The target was a MoaD/ThiS family protein from Burkholderiales.

Target sequence: MSLPNDPDDAPTSLSFTVTVNAQARTLPAASTLADLMALIGETSTATAPATATAVNGEFVPISRRAARTLREGDQVTCFQLIVGG

Starting antibody Fv, numbered sequentially along each chain: VH: DVQLQESGPSLVKPSQTLSLTCSVTGDSVTSNAWSWIRKFPGNRLEYMGYVLVSGLISYNPSLKSRISITRDTSKNQYYLDLNSVTTEDTATYYCANVLGEYWGQGTLVTVSA VL: DIVLTQSPATLSVTPGNSVSLSCRASQSVDNNLHWYQQKSHESPRLLIKYASELASGIPSRFRGRGRGTRFRLSINSVETEDFGMYFCQQDSGDPYTFGGGTKLEIK

In silico complex, binder last:
């Protein structure tokens, strides 16, 4: 997207690519898993099925999403938890 | 129910700053990703930029450093500032969440001498 | 920027007939392609997300398909309320972009 060899631009192509269920998605640098979930619509509510997430095969609970900074090439998996109502 | 409403001037003079407010009800401004989108005469839509849950920002490079998007958690609002406007910035401005689920009704801003 | 080219620019149809609208991306957007309807004096309305998923409250006569660079929106048995502008939008890469639109009008 950007031209990284422009000497006076910070690489404002400070974006990176992750995959979400094997589909590529670009994000601004320093985006968290919570940011990603708001962009793709997988936020949990009392009236919607809970969406579980893993990054690179490791489960990340909802309470930790805001602290999980994503990096280039991270593999995010979204799946439905089987929970009792 | 999430509702968005734009507010701001309908007429701005060239070289001035266009400032718009989006008031959010039914959701916290820090719980979603929010955007500004504009529609020019002739039905062309432009995605201007967005702010993430974390507060990180992405701007359309076509707007360079003229654009600023900010949030105010205490008022549950987010804002667009567009500096140094010209008549080419005449458009209907919309606030929306990035997913496109919720849109304000749009506000026409005319840039005229 | 990822350019989305919509065709045709205008599509005239008699209510009751079916139509198909095209959106072509300048590079692969995988399934990160969404469709909006905008009627006169209204805000855009999300119809289809992720190429093929019907948005909440949207009638099943709308159907999206495609992946990569070629996408279509189909409307089976067009109703009078369907006339207006249709836009595709990608969020695969920044900046997010819209297509130029297809106007669906009564024949």
């Amino acid at each position: 997207m950007s031209l990284p060899n422009d000497p006076d631009d910070a690489p404002t192509s400070l974006s990176f690519t992750v995959t979400v269920n094997a589909q590529a998605r670009t994000l601004p640098a320093a985006s968290t898993l919570a940011d990603l979930m708001a962009l793709i619509g997988e936020t949990s509510t009392a009236t919607a099925p809970a969406t579980a997430t893993a990054v690179n095969g490791e489960f990340v609970p909802i309470s930790r999403r805001a602290a999980r900074t994503l990096r280039e090439g991270d593999q995010v998996t979204c799946f439905q938890l089987i929970v009792g109502g | 129910d999430v509702q968005l409403q734009e507010s701001g001037p309908s007429l701005v003079k060239p070289s001035q700053t266009l400032s718009l407010t989006c008031s959010v009800t039914g959701d916290s401004v820090t719980s979603n990703a929010w955007s500004w989108i504009r529609k020019f005469p002739g039905n062309r839509l432009e995605y201007m930029g967005y702010v993430l849950v974390s507060g990180l920002i992405s701007y359309n490079p076509s707007l360079k450093s003229r654009i600023s998007i900010t949030r105010d958690t205490s008022k549950n609002q987010y804002y667009l500032d567009l500096n140094s406007v010209t008549t080419e910035d005449t458009a209907t401005y919309y606030c929306a969440n990035v997913l496109g689920e919720y849109w304000g009704q749009g506000t026409l801003v005319t840039v005229s001498a | 920027d990822i350019v989305l080219t919509q065709s045709p620019a205008t599509l005239s149809v008699t209510p009751g007939n079916s139509v198909s609208l095209s959106c072509r991306a300048s590079q692969s957007v995988d399934n990160n392609l969404h469709w909006y309807q905008q009627k006169s004096h209204e805000s855009p309305r999300l119809l289809i997300k992720y190429a093929s998923e019907l948005a909440s409250g949207i009638p099943s006569r709308f159907r999206g398909r495609g992946r990569g660079t070629r996408f279509r929106l189909s409307i089976n048995s067009v109703e009078t309320e369907d006339f207006g502008m249709y836009f595709c939008q990608q969020d695969s890469g920044d900046p997010y972009t819209f297509g130029g639109g297809t106007k669906l009008e009564i024949k």

All structures and binding changes described here were predicted computationally, not measured at the bench.

Round 1 tried heavy-chain L99M + light-chain Y96E, which was predicted to be neutral, so the starting Fv remained the working design. Heavy-chain Leu99 had rested against target Leu39, Ile40 and Gly41, and methionine kept only the latter two. Light-chain Tyr96 had hydrogen-bonded to target Arg25, whereas glutamate found no lasting partner despite its complementary charge. A new contact between heavy-chain Val53 and target Ala34 may have offset these losses.

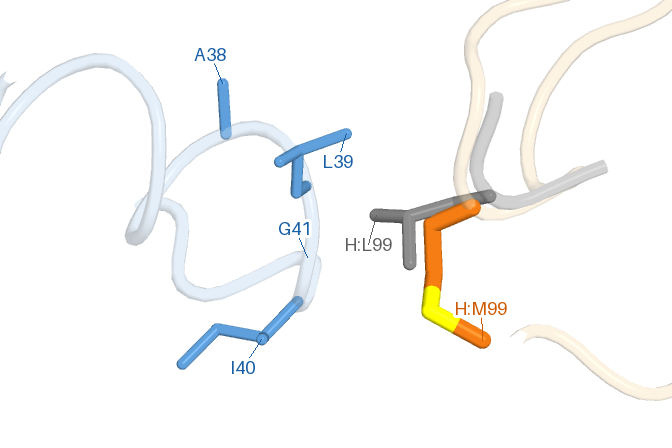
Heavy-chain L99M beside target Ala38, Leu39, Ile40 and Gly41, with the old side chain gray, the new one orange and the target's residues blue. These views use one predicted model apiece and draw its polar contacts as dashes; the text counts only contacts that most of the models share.

In round 2, heavy-chain L52E + V53T ranked far worse and was discarded. Within CDR-H2, Leu52 had nestled against target Pro28, Asp35 and Leu39, while Val53 made a backbone hydrogen bond to that same aspartate. The variant could not be placed reliably on the target. A carboxylate would plausibly be unwelcome between hydrophobic side chains and another acid, although the threonine may have shared the blame.

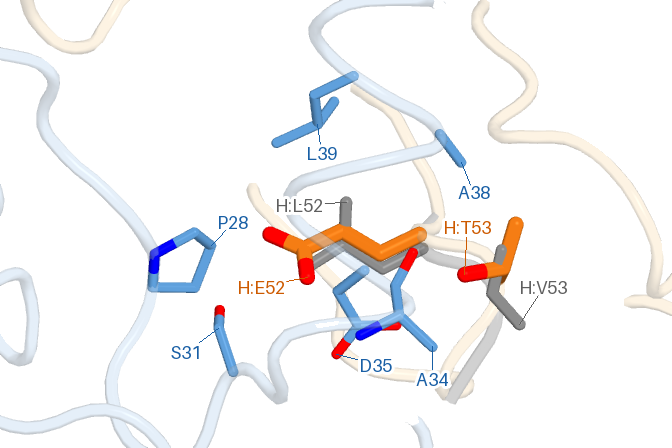
Heavy-chain L52E + V53T laid onto the earlier design's pose, near target Pro28, Asp35, Ala38 and Leu39.

With heavy-chain L52V + L99W in round 3, computed binding went down, and neither substitution was kept. Valine still met target Asp35 and Leu39 but no longer reached Pro28. Tryptophan lay against target Ile40 and Gly41 while giving up Leu39. Heavy-chain Val53 gained packing against target Asp35, apparently too little to compensate. Both positions stayed hydrophobic, which suggested that length and shape also mattered for at least one of them.

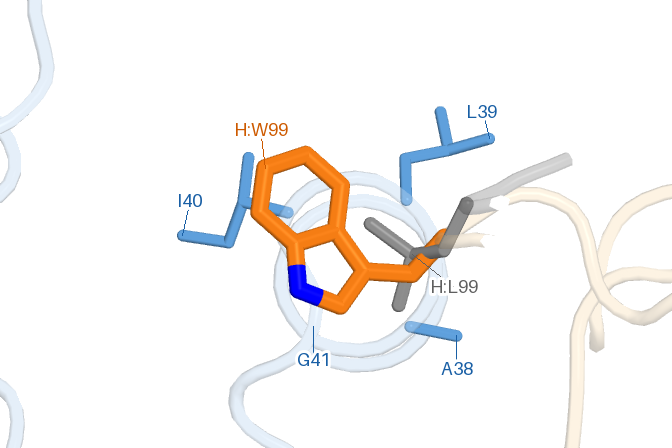
Heavy-chain L99W with target Ala38, Leu39, Ile40 and Gly41.

Round 4 paired heavy-chain I57F + light-chain G93K and ranked about level with the working design, which stayed as it was. Before and after, heavy-chain position 57 only grazed target Pro28, and light-chain position 93 only grazed target Thr26. In this setting, the larger side chains added no appreciable contact.

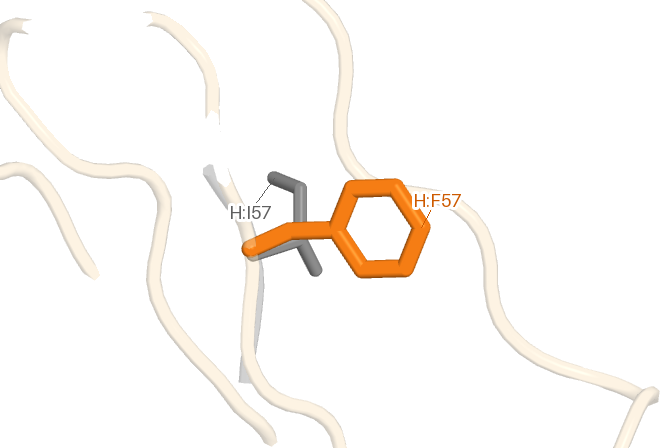
Heavy-chain I57F, with no target residue near enough to be drawn.

Heavy-chain L52Y, alone in round 5, was predicted to be strongly deleterious and was dropped. No dependable binding mode emerged, and here the loss could be assigned to a single substitution. The space that leucine had filled among target Pro28, Asp35 and Leu39 probably suited a branched aliphatic side chain but could not accommodate a longer, rigid phenol.

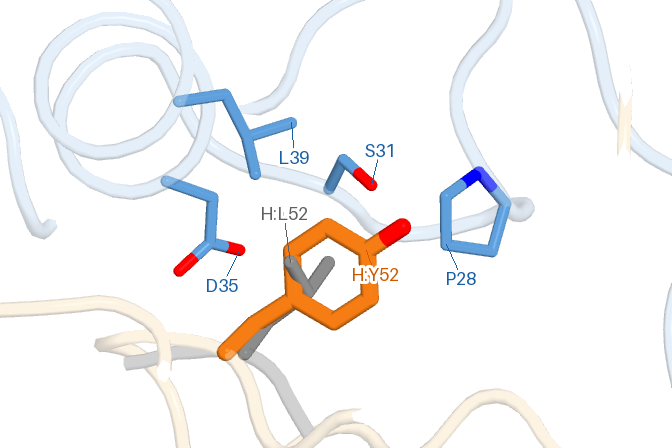
Heavy-chain L52Y among target Pro28, Ser31, Asp35 and Leu39.

Round 6 introduced light-chain D30G + A55E, which ranked better and became the working design. In CDR-L1, Asp30 had hydrogen-bonded to the backbone of target Ala24, whereas glycine merely brushed target Gln23. Position 55 in CDR-L2 had no persistent target contact as either alanine or glutamate. The contacts therefore did not explain the gain, and neither substitution could be credited separately.

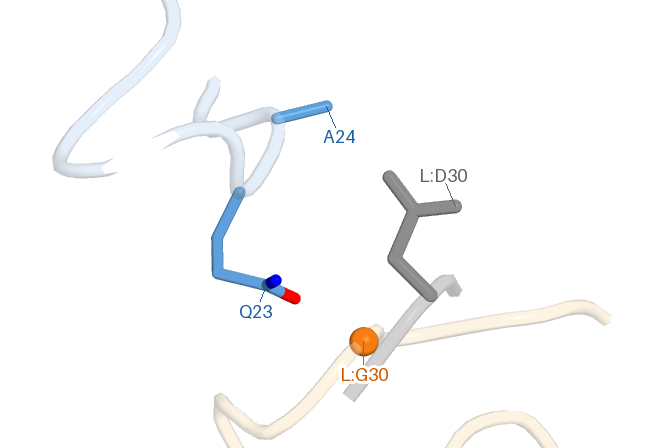
Light-chain D30G next to target Gln23 and Ala24.

Heavy-chain Y50T + L52V sent computed binding sharply down in round 7 and was rejected. In the working design, both heavy-chain Tyr50 and Leu52 leaned on target Pro28 and Leu39, with the leucine also meeting target Asp35. The variant had no trustworthy pose. Shortening both side chains at once may have stripped too much cover from this hydrophobic patch.

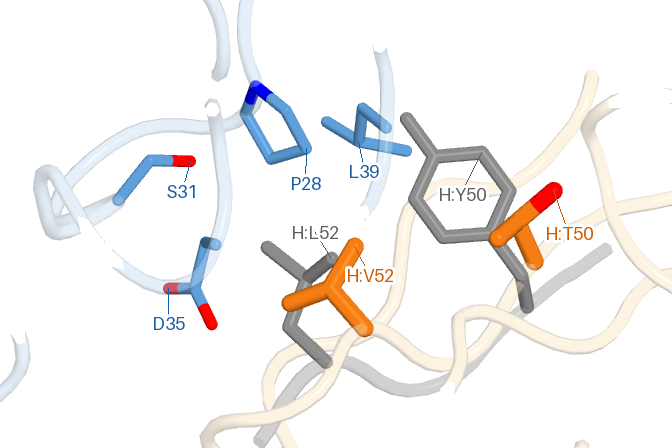
Heavy-chain Y50T + L52V with target Pro28, Ser31, Asp35 and Leu39.

In round 8, heavy-chain Y50D + light-chain S92D was predicted to destabilize the complex severely and was set aside. The tyrosine had covered target Pro28 and Leu39, and the serine had shared a backbone-to-backbone hydrogen bond with target Thr26. The new arrangement was too uncertain to read contacts from. Burying a charge against nonpolar residues is generally costly, which made heavy-chain Asp50 a reasonable suspect, but neither aspartate was tested alone.

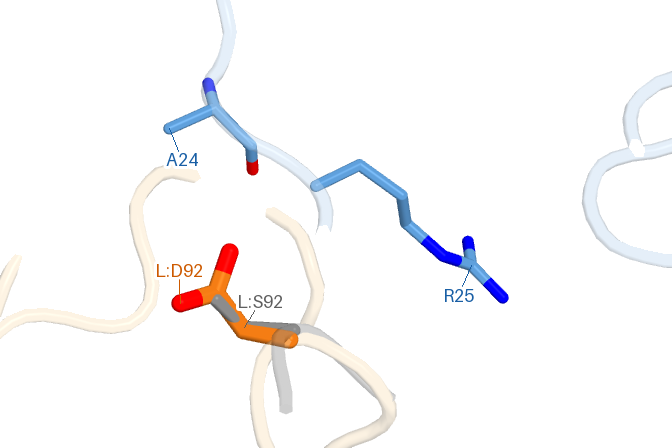
Light-chain S92D laid onto the earlier design's pose, beside target Ala24 and Arg25.

Round 9, light-chain D91E + Y96F, ranked worse and was not retained. In CDR-L3, Asp91 had held target Arg25 through a salt bridge, a backbone hydrogen bond and close packing, and the longer glutamate preserved only the salt bridge. Phenylalanine, lacking the tyrosine hydroxyl, lost its hydrogen bond to the same arginine. Light-chain Asn32 also lost its bond to the backbone of target Ala24. Recognition of the arginine seemed to depend on geometry as well as charge.

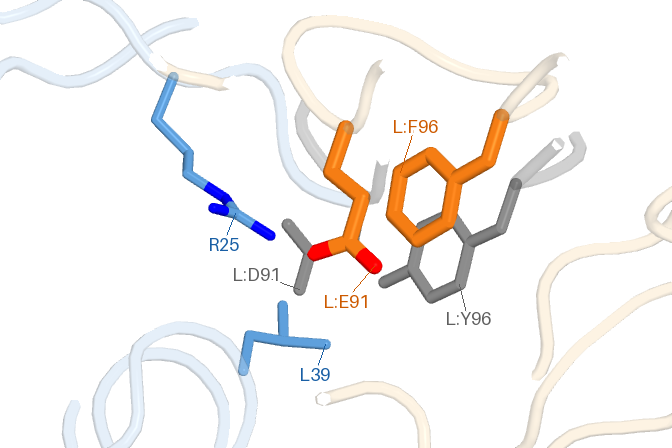
Light-chain D91E + Y96F with target Arg25 and Leu39.

Heavy-chain Y50M + light-chain S92Y left computed binding about the same in round 10, and the working design stood. Methionine retained the contact with target Leu39 but not Pro28, while the new light-chain tyrosine forfeited the backbone bond to target Thr26. Light-chain Asn31 gained a hydrogen bond to target Gln23, but light-chain Asn32 and Asp91 lost their backbone hydrogen bonds with target Ala24 and Arg25, respectively. Set against rounds 7 and 8, this suggested that heavy-chain position 50 could do without a ring if it stayed sizeable and hydrophobic.

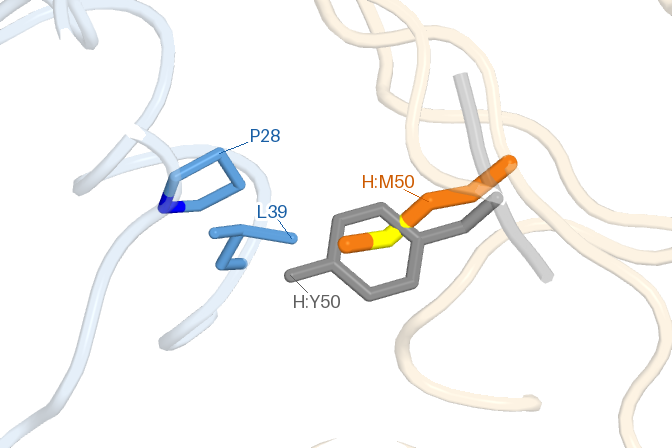
Heavy-chain Y50M beside target Pro28 and Leu39.

Round 11 brought heavy-chain V53P + V98S, which was predicted to be beneficial and was carried forward. Proline traded valine's backbone hydrogen bond to target Asp35 for packing against Asp35 and Ala38 on the target's helix. Serine largely let go of target Leu39, which heavy-chain Val98 had contacted, and heavy-chain Leu99 withdrew from target Leu39 and Gly41.

Meanwhile, heavy-chain Ala33 settled against target Leu39, light-chain Ser92 gained a hydrogen bond to the backbone of target Ala24, and light-chain Asp94 gained a backbone hydrogen bond to target Thr26. Proline restricts a loop's flexibility and may have helped seat CDR-H2, but the changes spanned both chains and either substitution could have contributed.

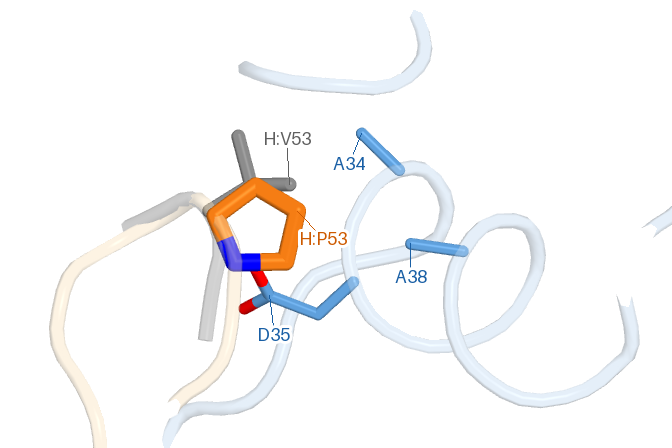
Heavy-chain V53P alongside target Ala34, Asp35 and Ala38.

In round 12, heavy-chain A33Y + S54A ranked far worse and was abandoned. The small Ala33 in CDR-H1 had sat against target Ala38 and Leu39, while heavy-chain Ser54 had made both backbone and side-chain hydrogen bonds with target Asp35. No convincing complex was predicted for the variant. Tyrosine may have crowded the helix, removal of the serine hydroxyl may have cost the aspartate a partner, or both.

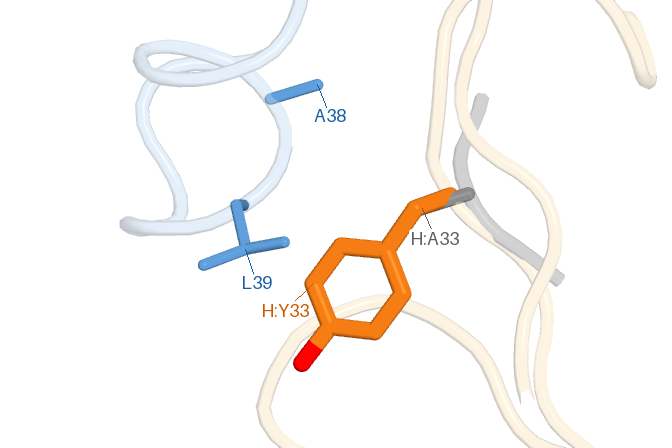
Heavy-chain A33Y near target Ala38 and Leu39.

Round 13 tested heavy-chain L99Y, which was predicted to be neutral and was not adopted. Leucine by then contacted only target Ile40, and tyrosine extended this to target Gly41. The broader footprint brought no evident benefit, suggesting that this CDR-H3 position had room for a ring but little use for one.

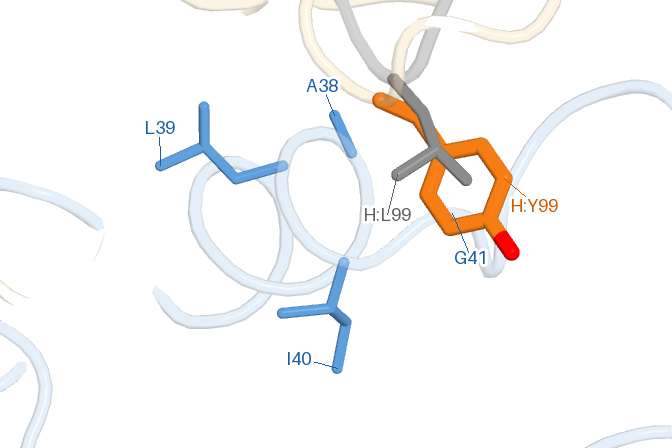
Heavy-chain L99Y with target Ala38, Leu39, Ile40 and Gly41.

With heavy-chain P53Y + L99S in round 14, computed binding fell, leaving the working design unchanged. Tyrosine lay against target Ala34 and Asp35 and restored the backbone hydrogen bond to the latter, but lost proline's contact with target Ala38. Serine still touched target Ile40, as leucine had. The cost could have come from losing proline's fit to the helix or from setting a small polar group against isoleucine.

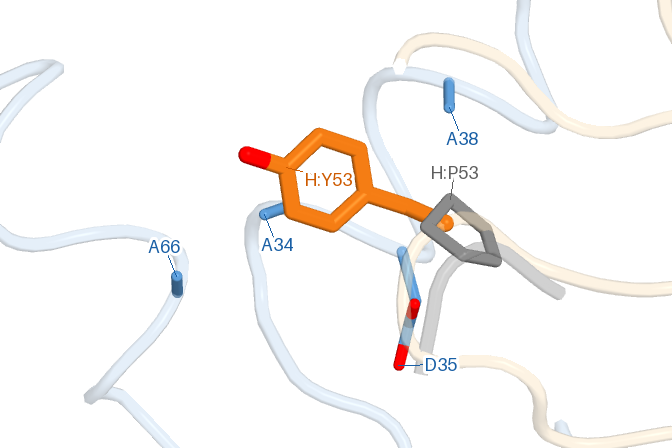
Heavy-chain P53Y with target Ala34, Asp35, Ala38 and Ala66.

Light-chain G93K, by itself in round 15, was predicted to stabilize the complex and entered the working design. Where glycine had scarcely reached target Thr26, lysine pressed against it, plausibly through the nonpolar stem of its side chain. The pose shifted, and light-chain Asp94 gained a further hydrogen bond to that threonine. The same substitution had been part of a neutral pair in round 4, so either heavy-chain I57F had masked its benefit or the benefit depended on the substitutions adopted since.

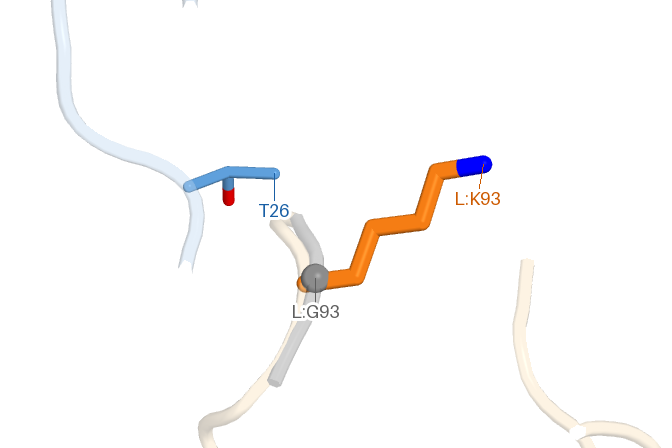
Light-chain G93K beside target Thr26.

The round 15 design was the best overall and ranked far better than the start. It carried heavy-chain V53P + V98S and light-chain D30G + A55E + G93K, and its interface was predicted with confidence.

Final sequence: VH: DVQLQESGPSLVKPSQTLSLTCSVTGDSVTSNAWSWIRKFPGNRLEYMGYVLPSGLISYNPSLKSRISITRDTSKNQYYLDLNSVTTEDTATYYCANSLGEYWGQGTLVTVSA VL: DIVLTQSPATLSVTPGNSVSLSCRASQSVGNNLHWYQQKSHESPRLLIKYASELESGIPSRFRGRGRGTRFRLSINSVETEDFGMYFCQQDSKDPYTFGGGTKLEIK

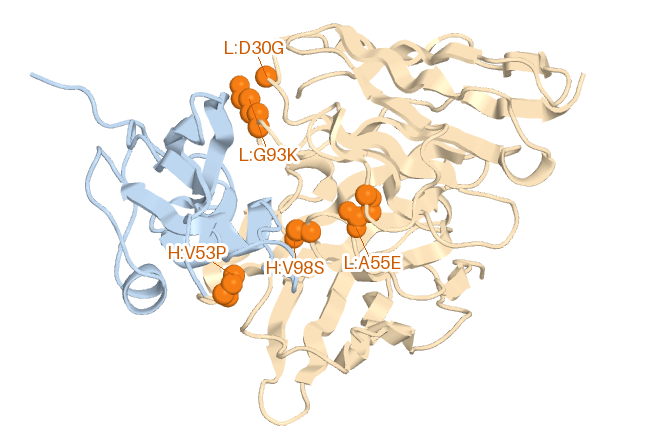
The whole final complex, with the target pale blue, the binder pale orange and the side chains that differ from the start as orange spheres.

Taken together, the predictions favored a binder that laid closely fitted hydrophobic side chains over target Pro28, Ala38 and Leu39. The clearest preference was for leucine at heavy-chain position 52, supported by tyrosine or possibly methionine at 50. On the evidence of paired substitutions, the heavy chain also did best with a small alanine at 33, proline at 53 and a serine at 54 to hydrogen-bond with target Asp35. Heavy-chain position 99, beside target Ile40, was more forgiving, accepting leucine, methionine or tyrosine.

From the light chain, the predictions favored mainly polar contacts along the target strand from Gln23 to Thr26. Light-chain Asp91 and Tyr96 held target Arg25, light-chain Ser92 bonded to the strand's backbone, and light-chain Lys93 and Asp94 engaged target Thr26. Light-chain Asn31, Asn32 and Tyr50 and heavy-chain Leu56 also lined the interface but were never varied. The predictions argued against tyrosine at heavy-chain position 52, and against combinations that put acids or shorter side chains at heavy-chain 50 or 52, enlarged heavy-chain 33 while removing the hydroxyl at 54, or loosened the fit around target Arg25 at both light-chain 91 and 96.